The target is a bacterial protein containing a DUF1330 domain. The binder, an antibody Fv, meets it where a lysine-rich helix runs through a short loop into a strand.

Target sequence: MEENHQNINKEGLAVLSTFDESTPVFMLNYLNYKEQVSSTGKTGKETYKEYMKAAFPFFQKIEAEIIFKGKPMTTIIGPSEEKLWDEVLIVKYANKNEFFKLMQFKEYPRELRASALSDSRLICCKL

Starting Fv: VH: QVQLVQSGAEVKKPGASVKVSCKAFGYISPFQATHWVRQAPGQGLEWVGWIQDLLEIDNYAQKFQGRVTMTRDTSISTAYMELSRLRSDDTAVYYCARPEGPGLLEFIWGQGTMVTVSS VL: DIQMTQSPSSVSASVGDRVTIACRASESVGKYLNWYQQRPGKAPQLLIYAASNLKSGVPSRFSGSGSGTDFTLTINSLQPEDFATYYCQQVNDGPLTFGGGTKLEIK

Modelled complex:
Amino acid sequence: MEENHQNINKEGLAVLSTFDESTPVFMLNYLNYKEQVSSTGKTGKETYKEYMKAAFPFFQKIEAEIIFKGKPMTTIIGPSEEKLWDEVLIVKYANKNEFFKLMQFKEYPRELRASALSDSRLICCKL
Amino acid sequence: QVQLVQSGAEVKKPGASVKVSCKAFGYISPFQATHWVRQAPGQGLEWVGWIQDLLEIDNYAQKFQGRVTMTRDTSISTAYMELSRLRSDDTAVYYCARPEGPGLLEFIWGQGTMVTVSS
Amino acid sequence: DIQMTQSPSSVSASVGDRVTIACRASESVGKYLNWYQQRPGKAPQLLIYAASNLKSGVPSRFSGSGSGTDFTLTINSLQPEDFATYYCQQVNDGPLTFGGGTKLEIK
């Protein structure tokens, strides 16, 4: 149950597979970092930076880029008592196939990413 | 359309440091890394490392670990490479290079900066 | 680190010749291999990216092929301006290492 935020949703991938070949894909990443990663003693935020360093060469091999990176600061409209995400990233992929290429790299640092996060969402959008 | 313009030639003594700049003209994505490559006289190309500003990550070749520091100033679209404890075999032309766009791995190159280390 | 081995280290050829330059990686780099031309006193210039794609403005007499560990740059109908040093570079992983270079000289 707690690790559910890292499970791949097969129905979501099926929806993505129906996108036109030329349609840009925007992946909204919502991230909460662990206070500490028990195996290393590092913070989740430090560990996520290590993940991004290890992942960066794979992003260079596909047509993708981070177009937004930011720290949620406050709720302007909505429940003010809800805890904000630690960080939000929006990654633009030129099309669905560029995202699937990323998922197919065997050496992609999936476990390092997972180890950094206490909660997360990856939500697929298109225009 | 992007051009990379590097700082001018430097002459240094052994034990000193040098800081080379690489200014981008035109649009550059903060997601892309600036790479540094050097070439000693009559020799081939040697990768030094890269720095990426959006994520504040870098990676240096092991040979330069502890002697090289890469930084950047995004307000003026400039990347820097500083090499310390210089020795005569650090004499080389130092190039900066950047991918032209996402996913193509096409690099554009600066004109090079000659660094001469001599007594 | 992925080691890149280029051969030959030099080649003499005449205008109009076909020249082939080989590059071998110590482990698979997929298609993530670039080719550069460097003239004396100048920065390297990209010719081929992703093993086989010609950079815009590069003459069609240049071509690249291969994947995995074995790659080839071919120059058909050599021109006077092609006499330069050529480098391969893997852009797959880790240190983005270069081959040792191939100097192409006029015969």
């Amino acid at each position: 149950m707690e690790e559910n935020h890292q499970n791949i949703n097969k129905e979501g991938l099926a929806v993505l597979s129906t996108f036109d070949e030329s349609t840009p894909v925007f992946m909204l990443n919502y991230l909460n970092y662990k206070e500490q990663v028990s195996s290393t003693g590092k913070t989740g935020k430090e560990t996520y930076k290590e993940y991004m360093k290890a992942a960066f060469p794979f992003f260079q091999k596909i047509e993708a880029e981070i177009i937004f990176k930011g720290k949620p600061m406050t709720t302007i409209i909505g429940p003010s008592e809800e805890k904000l995400w630690d960080e939000v990233l929006i990654v633009k992929y030129a099309n669905k196939n560029e995202f699937f290429k990323l998922m197919q790299f065997k050496e992609y640092p999936r476990e390092l990413r997972a180890s950094a996060l206490s909660d997360s969402r990856l939500i697929c959008c298109k225009l | 359309q992007v051009q990379l313009v590097q700082s001018g030639a430097e002459v240094k003594k052994p034990g000193a440091s040098v800081k080379v700049s690489c200014k981008a003209f035109g649009y550059i994505s903060p997601f892309q890394a600036t790479h540094w490559v050097r070439q000693a006289p009559g020799q081939g190309l040697e990768w030094v490392g890269w720095i990426q500003d959006l994520l504040e990550i870098d990676n240096y070749a092991q040979k330069f670990q502890g002697r090289v520091t890469m930084t950047r100033d995004t307000s003026i679209s400039t990347a820097y490479m500083e090499l310390s404890r210089l020795r005569s075999d650090d004499t080389a032309v130092y190039y900066c290079a950047r991918p032209e766009g996402p996913g193509l791995l096409e690099f554009i190159w600066g004109q090079g900066t000659m660094v001469t280390v001599s007594s | 680190d992925i080691q890149m081995t280029q051969s030959p280290s030099s080649v003499s050829a005449s205008v109009g010749d076909r020249v082939t330059i080989a590059c071998r990686a110590s482990e698979s780099v997929g298609k993530y291999l670039n080719w550069y031309q460097q003239r004396p006193g100048k920065a390297p210039q990209l010719l081929i990216y992703a093993a086989s794609n010609l950079k815009s403005g590069v003459p069609s007499r240049f071509s690249g092929s291969g994947s995995g560990t074995d790659f080839t740059l071919t120059i058909n109908s050599l021109q006077p301006e092609d006499f330069a040093t050529y480098y391969c570079q893997q852009v797959n992983d880790g240190p983005l290492t270069f081959g040792g270079g191939t100097k192409l000289e006029i015969k």

All structures and binding effects described here are predictions, not measurements. Binder residues are marked HC (heavy chain) or LC (light chain), and unmarked residues belong to the target. Numbering is sequential along each chain.

Initially, HC Phe31, HC Ala33, HC Trp50, HC Gln52 and HC Ile57 surround Phe56 on the helix. HC Leu55 spans helix and strand, and the LC engages Lys61. This Fv is the first running best.

Design 1 carries HC Phe31→Met + HC Leu54→Glu + HC Leu55→Ile + HC Gly103→Phe. The original phenylalanine touches Phe56, Phe59, Glu65 and Ile66. Both leucines meet Ile66 and Lys69, HC Leu55 also reaches Met52, and the glycine shares a backbone hydrogen bond with Ile62. Computed binding goes down sharply. No reliable placement emerges, so the cause cannot be traced.

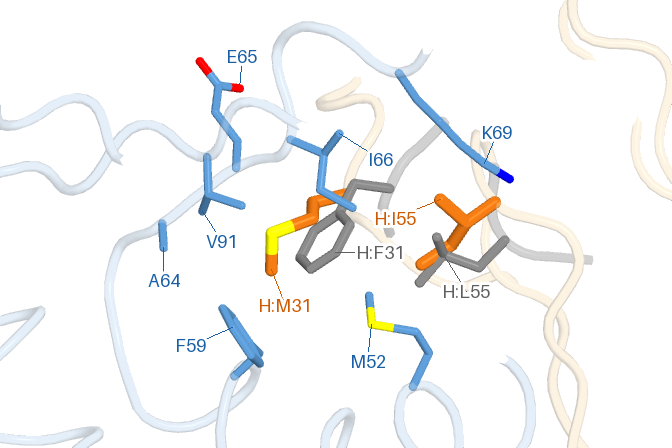
HC Phe31→Met and HC Leu55→Ile near Met52, Phe59, Ile66 and Lys69, with old side chains gray, new ones orange and target residues blue. These views use one predicted model apiece and draw its polar contacts as dashes; the description keeps to bonds found in a majority of the models.

Design 2 tries HC Leu55→His + HC Asn59→Ser + HC Gly103→His + LC Asn92→Tyr. Besides the same leucine and glycine, this replaces an HC asparagine resting against Lys53 and an LC asparagine hydrogen-bonded to Lys61. It is a much poorer predicted binder, with an uncertain orientation. Polar histidine may suit the Met52 and Ile66 surface badly, although the other substitutions could matter as much.

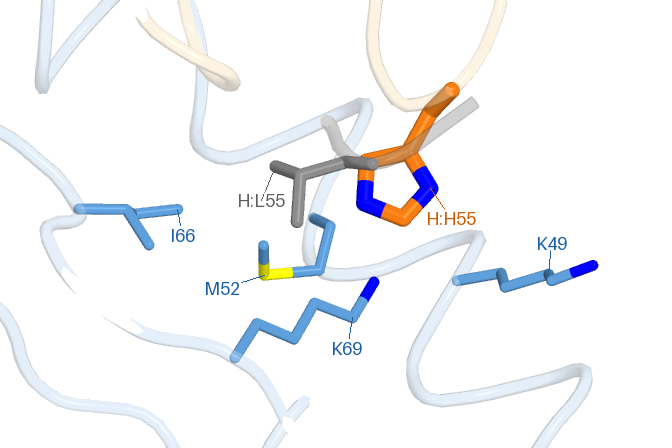
HC Leu55→His with Lys49, Met52, Ile66 and Lys69.

Design 3 combines HC Ile28→Thr + HC Thr34→Asp + HC Gln52→Val + HC Leu54→Glu. The first two positions have no lasting target contact, while the glutamine lies against Phe56 and the leucine against Ile66 and Lys69. Predicted binding is stronger, and this becomes the running best. HC Val52 keeps the Phe56 contact, HC Glu54 only grazes Lys69, HC Glu56 gains a salt bridge to Lys49, and HC Pro102 meets Glu65. HC Phe31 trades Phe56 and Phe59 for Lys69, and HC Ser29 loses its hydrogen bond to Glu65. A nonpolar neighbor for Phe56 and the new charge pair may both help.

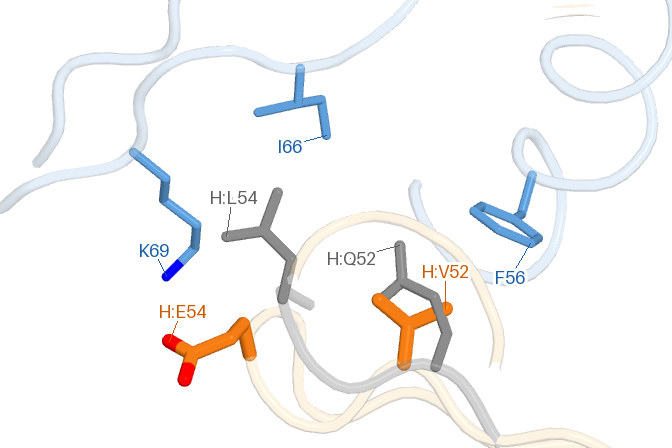
HC Leu54→Glu and HC Gln52→Val beside Phe56, Ile66 and Lys69.

Design 4 introduces HC Val52→Ile + HC Leu55→Gln + LC Asp93→Thr. The valine contacts Phe56, the leucine Met52, Ile66 and Lys69, and the aspartate Pro57. The predicted effect is strongly negative. Without a dependable structure, loss of the leucine's hydrophobic packing is only a possible explanation.

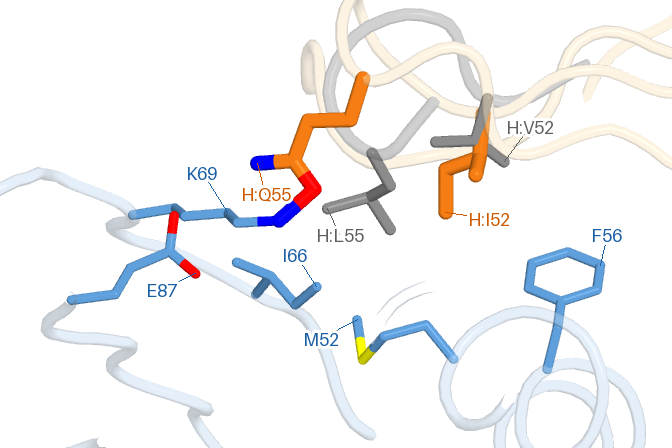
HC Leu55→Gln and HC Val52→Ile with Met52, Phe56, Ile66 and Lys69.

In design 5, HC Ala33→Glu + LC Tyr32→Trp + LC Asn92→Pro replaces an alanine against Phe56 and the LC residues holding Lys61. Predicted binding is far weaker, and the complex is poorly defined. Glutamate would put charge beside an aromatic ring and proline lacks asparagine's side-chain amide, so either could contribute.

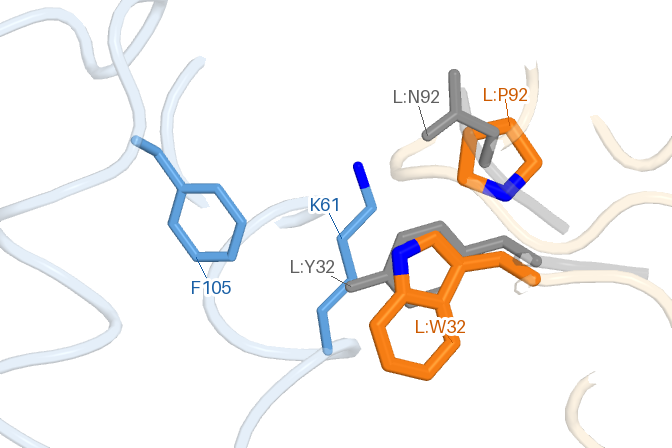
LC Tyr32→Trp and LC Asn92→Pro, overlaid on the earlier pose, with Lys61 and Phe105.

Design 6 makes LC Tyr32→Lys + LC Asn92→Trp. The tyrosine lies along Lys61, which the asparagine hydrogen-bonds through backbone and side chain. Computed binding goes down steeply. Both new residues touch Lys61, but those hydrogen bonds vanish, as does the bond from HC Gly103 to Ile62. New salt bridges, from HC Asp58 to Lys53 and LC Asp93 to Lys61, apparently cannot compensate. Placing another positive charge beside Lys61 may add to the cost.

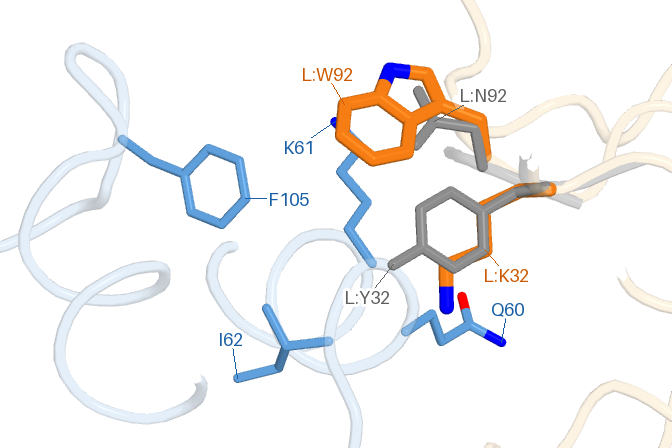
LC Asn92→Trp and LC Tyr32→Lys near Gln60, Lys61 and Ile62, with the old binder overlaid on the new pose.

Design 7 carries HC Glu54→Asp + HC Leu55→His + HC Ile57→His + HC Pro102→Ala. The glutamate brushes Lys69, the leucine spans Met52, Ile66 and Lys69, the isoleucine covers Met52, Lys53 and Phe56, and the proline meets Glu65. The result is a far poorer predicted binder that cannot be placed reliably. The histidines plausibly disrupt the nonpolar cover over Met52.

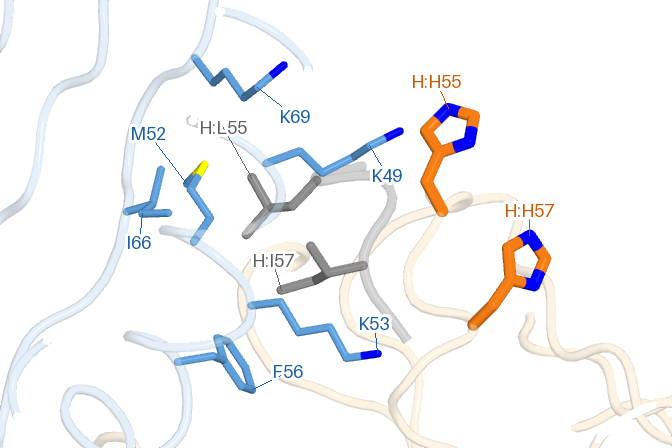
HC Ile57→His and HC Leu55→His, overlaid on the earlier pose, with Met52, Lys53, Phe56 and Ile66.

Design 8 alters the third HC binding loop with HC Pro99→Leu + HC Glu100→Pro + HC Gly101→Arg. Of the old residues, only the proline reaches the target, lightly touching Gln60. Computed binding goes up, making this the running best. HC Leu99 now sits against Gln60, and HC Gly103 adds a hydrogen bond between its backbone and that of Gln60, while HC Pro102 leaves Glu65. The other new residues make no persistent contact but may help shape the loop.

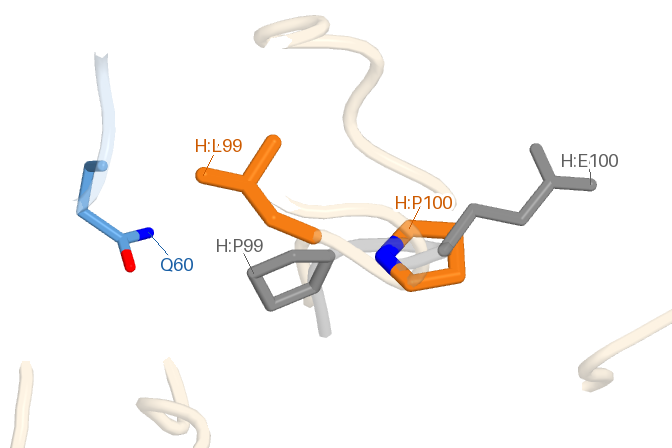
HC Pro99→Leu and HC Glu100→Pro with Gln60.

Design 9 tests HC Tyr27→Phe + HC Ala33→Leu + HC Asn59→Asp + HC Leu99→Glu. The tyrosine and asparagine skim Glu65 and Lys53 respectively, the alanine contacts Phe56, and the leucine Gln60. The predicted effect is large and negative. Yet HC Leu33 reaches Phe56 and Gln60, HC Asp59 forms a salt bridge with Lys53, and HC Glu99 hydrogen-bonds to Gln60. The backbone bond from HC Gly103 to Gln60 is lost, and this, crowding or the cost of burying charge may outweigh the gains.

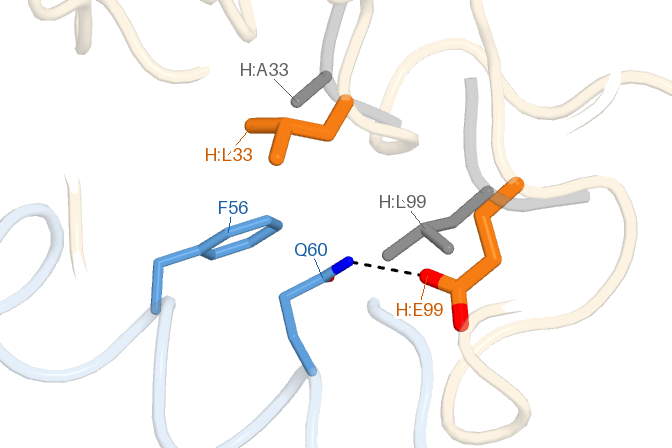
HC Ala33→Leu and HC Leu99→Glu beside Phe56 and Gln60.

Design 10 applies HC Leu55→Glu + HC Leu99→His + HC Pro102→His to residues that contact, in order, the Met52, Ile66 and Lys69 patch, Gln60, and Ala64. Predicted binding is much weaker, with no trustworthy arrangement. Although Lys69 offers an opposite charge, its hydrophobic neighbors probably disfavor glutamate.

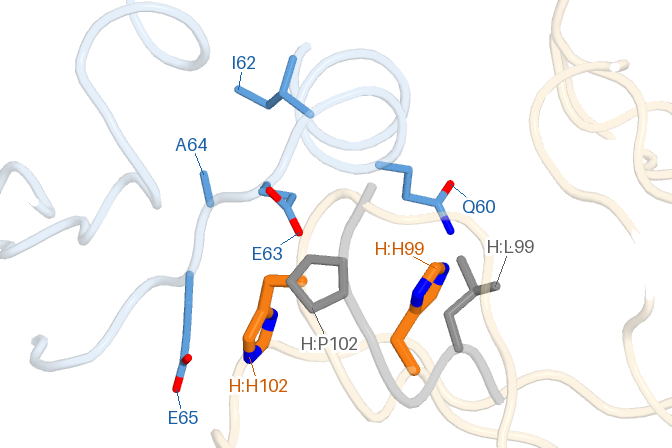
HC Pro102→His and HC Leu99→His with Gln60, Glu63, Ala64 and Glu65.

Design 11 brings in HC Phe31→Trp + HC Glu56→Tyr + HC Leu105→Tyr. The phenylalanine rests on Ile66 and Lys69, the glutamate pairs with Lys49, and the leucine just reaches Gln60. Computed binding goes down substantially. HC Trp31 keeps the same partners and HC Tyr105 settles against Gln60, but HC Leu99 loses that contact, and HC Tyr56 touches Lys49 without a salt bridge. Aromatic bulk seems a poor exchange for the charge pair.

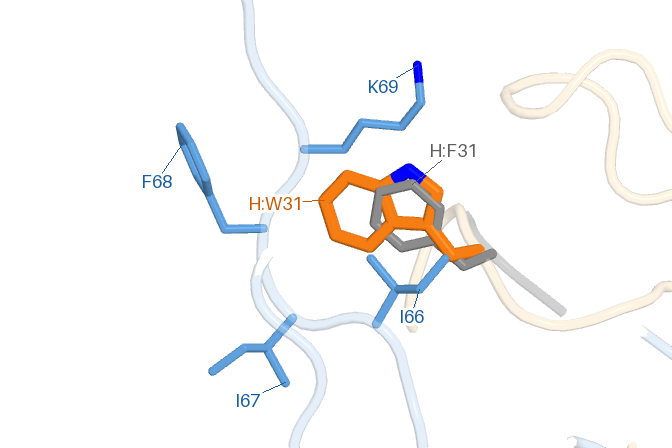
HC Phe31→Trp beside Ile66, Ile67, Phe68 and Lys69.

Design 12 contains HC Tyr27→Gln + HC Phe31→Met + HC Leu55→Val. The tyrosine grazes Glu65, while the other two share Ile66 and Lys69, with the leucine also on Met52. This is a much poorer predicted binder. HC Met31 misses Lys69 and the shorter HC Val55 misses Ile66. Thinner packing on the strand may explain the drop, despite a restored hydrogen bond from HC Ser29 to Glu65.

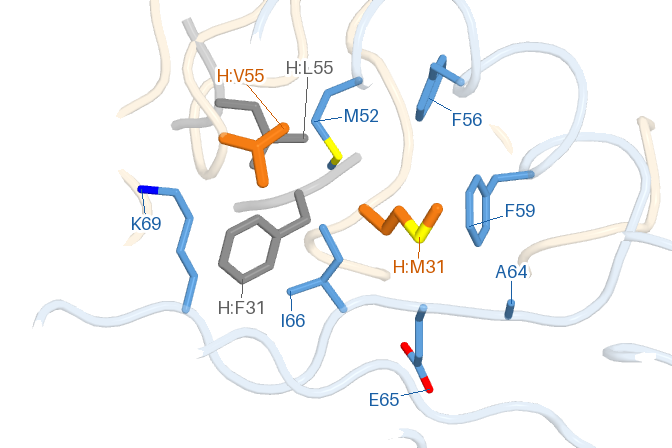
HC Leu55→Val and HC Phe31→Met with Met52, Ile66 and Lys69.

Design 13 makes HC Ser29→Met + HC Glu56→Trp + HC Ile57→Trp + HC Leu99→Gln. The serine brushes Ile66, the glutamate pairs with Lys49, the isoleucine lies on Lys53 and Phe56, and the leucine on Gln60. The predicted effect is heavily negative, and the binding geometry is unresolved. Adjacent tryptophans may crowd the helix, and Lys49 loses its acidic partner.

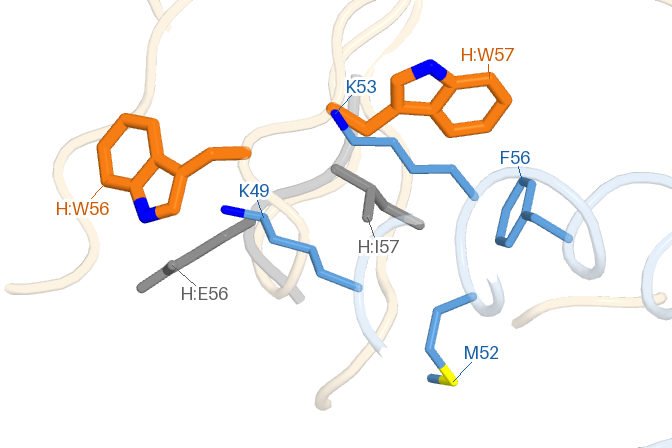
HC Ile57→Trp and HC Glu56→Trp with Lys49, Met52, Lys53 and Phe56.

Design 14 carries HC Phe31→Tyr + HC Asp53→Pro. The phenylalanine contacts Ile66 and Lys69, whereas the aspartate has no consistent target partner. Predicted binding is stronger, and both substitutions enter the running best. HC Tyr31 preserves the ring's packing and adds a hydrogen bond to the Lys69 backbone, while HC Ile57 picks up Met52. The hydroxyl is a likely contributor, though HC Pro53, still off the target, may stiffen its loop.

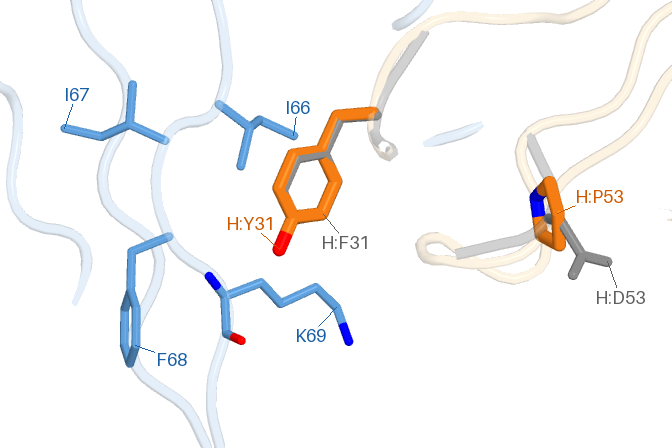
HC Phe31→Tyr and HC Asp53→Pro with Ile66, Ile67, Phe68 and Lys69.

Design 14 is the overall best, combining the substitutions of designs 3, 8 and 14 with an unchanged LC. It is a far better predicted binder than the start, and its interface is modelled with moderate confidence.

Final Fv: VH: QVQLVQSGAEVKKPGASVKVSCKAFGYTSPYQADHWVRQAPGQGLEWVGWIVPELEIDNYAQKFQGRVTMTRDTSISTAYMELSRLRSDDTAVYYCARLPRPGLLEFIWGQGTMVTVSS VL: DIQMTQSPSSVSASVGDRVTIACRASESVGKYLNWYQQRPGKAPQLLIYAASNLKSGVPSRFSGSGSGTDFTLTINSLQPEDFATYYCQQVNDGPLTFGGGTKLEIK

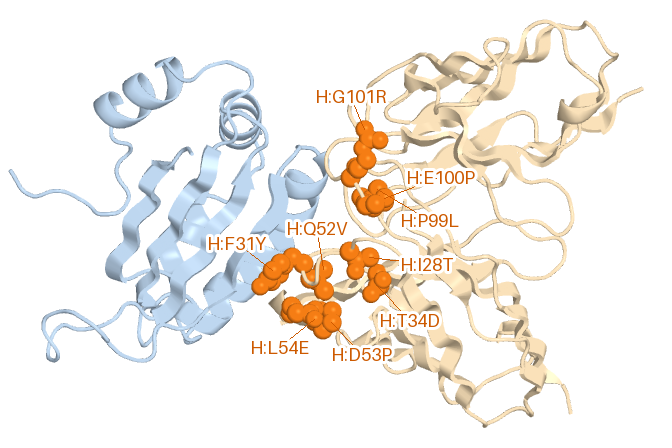
The whole final complex, with the target pale blue, the binder pale orange and side chains that differ from the start as orange spheres.

Because substitutions always come in groups, preferences at single positions are inferences. The predictions favor a nonpolar center: HC Ala33, HC Trp50, HC Val52 and HC Ile57 around Phe56, and HC Leu55 across Met52, Ile66 and Lys69. Every design replacing that leucine, even with isoleucine or valine, has much weaker predicted binding. Around this center, they favor a hydrogen-bonding ring at HC 31 for the strand, an acid at HC 56 for Lys49, leucine at HC 99 for Gln60, and glycine at HC 103 for backbone bonds to Gln60 and Ile62. LC Tyr32 and LC Asn92 supply packing and hydrogen bonds for Lys61. The predictions disfavor polar or oversized side chains in the center, and giving up these hydrogen bonds or the Lys49 salt bridge for extra bulk or charge pairs elsewhere.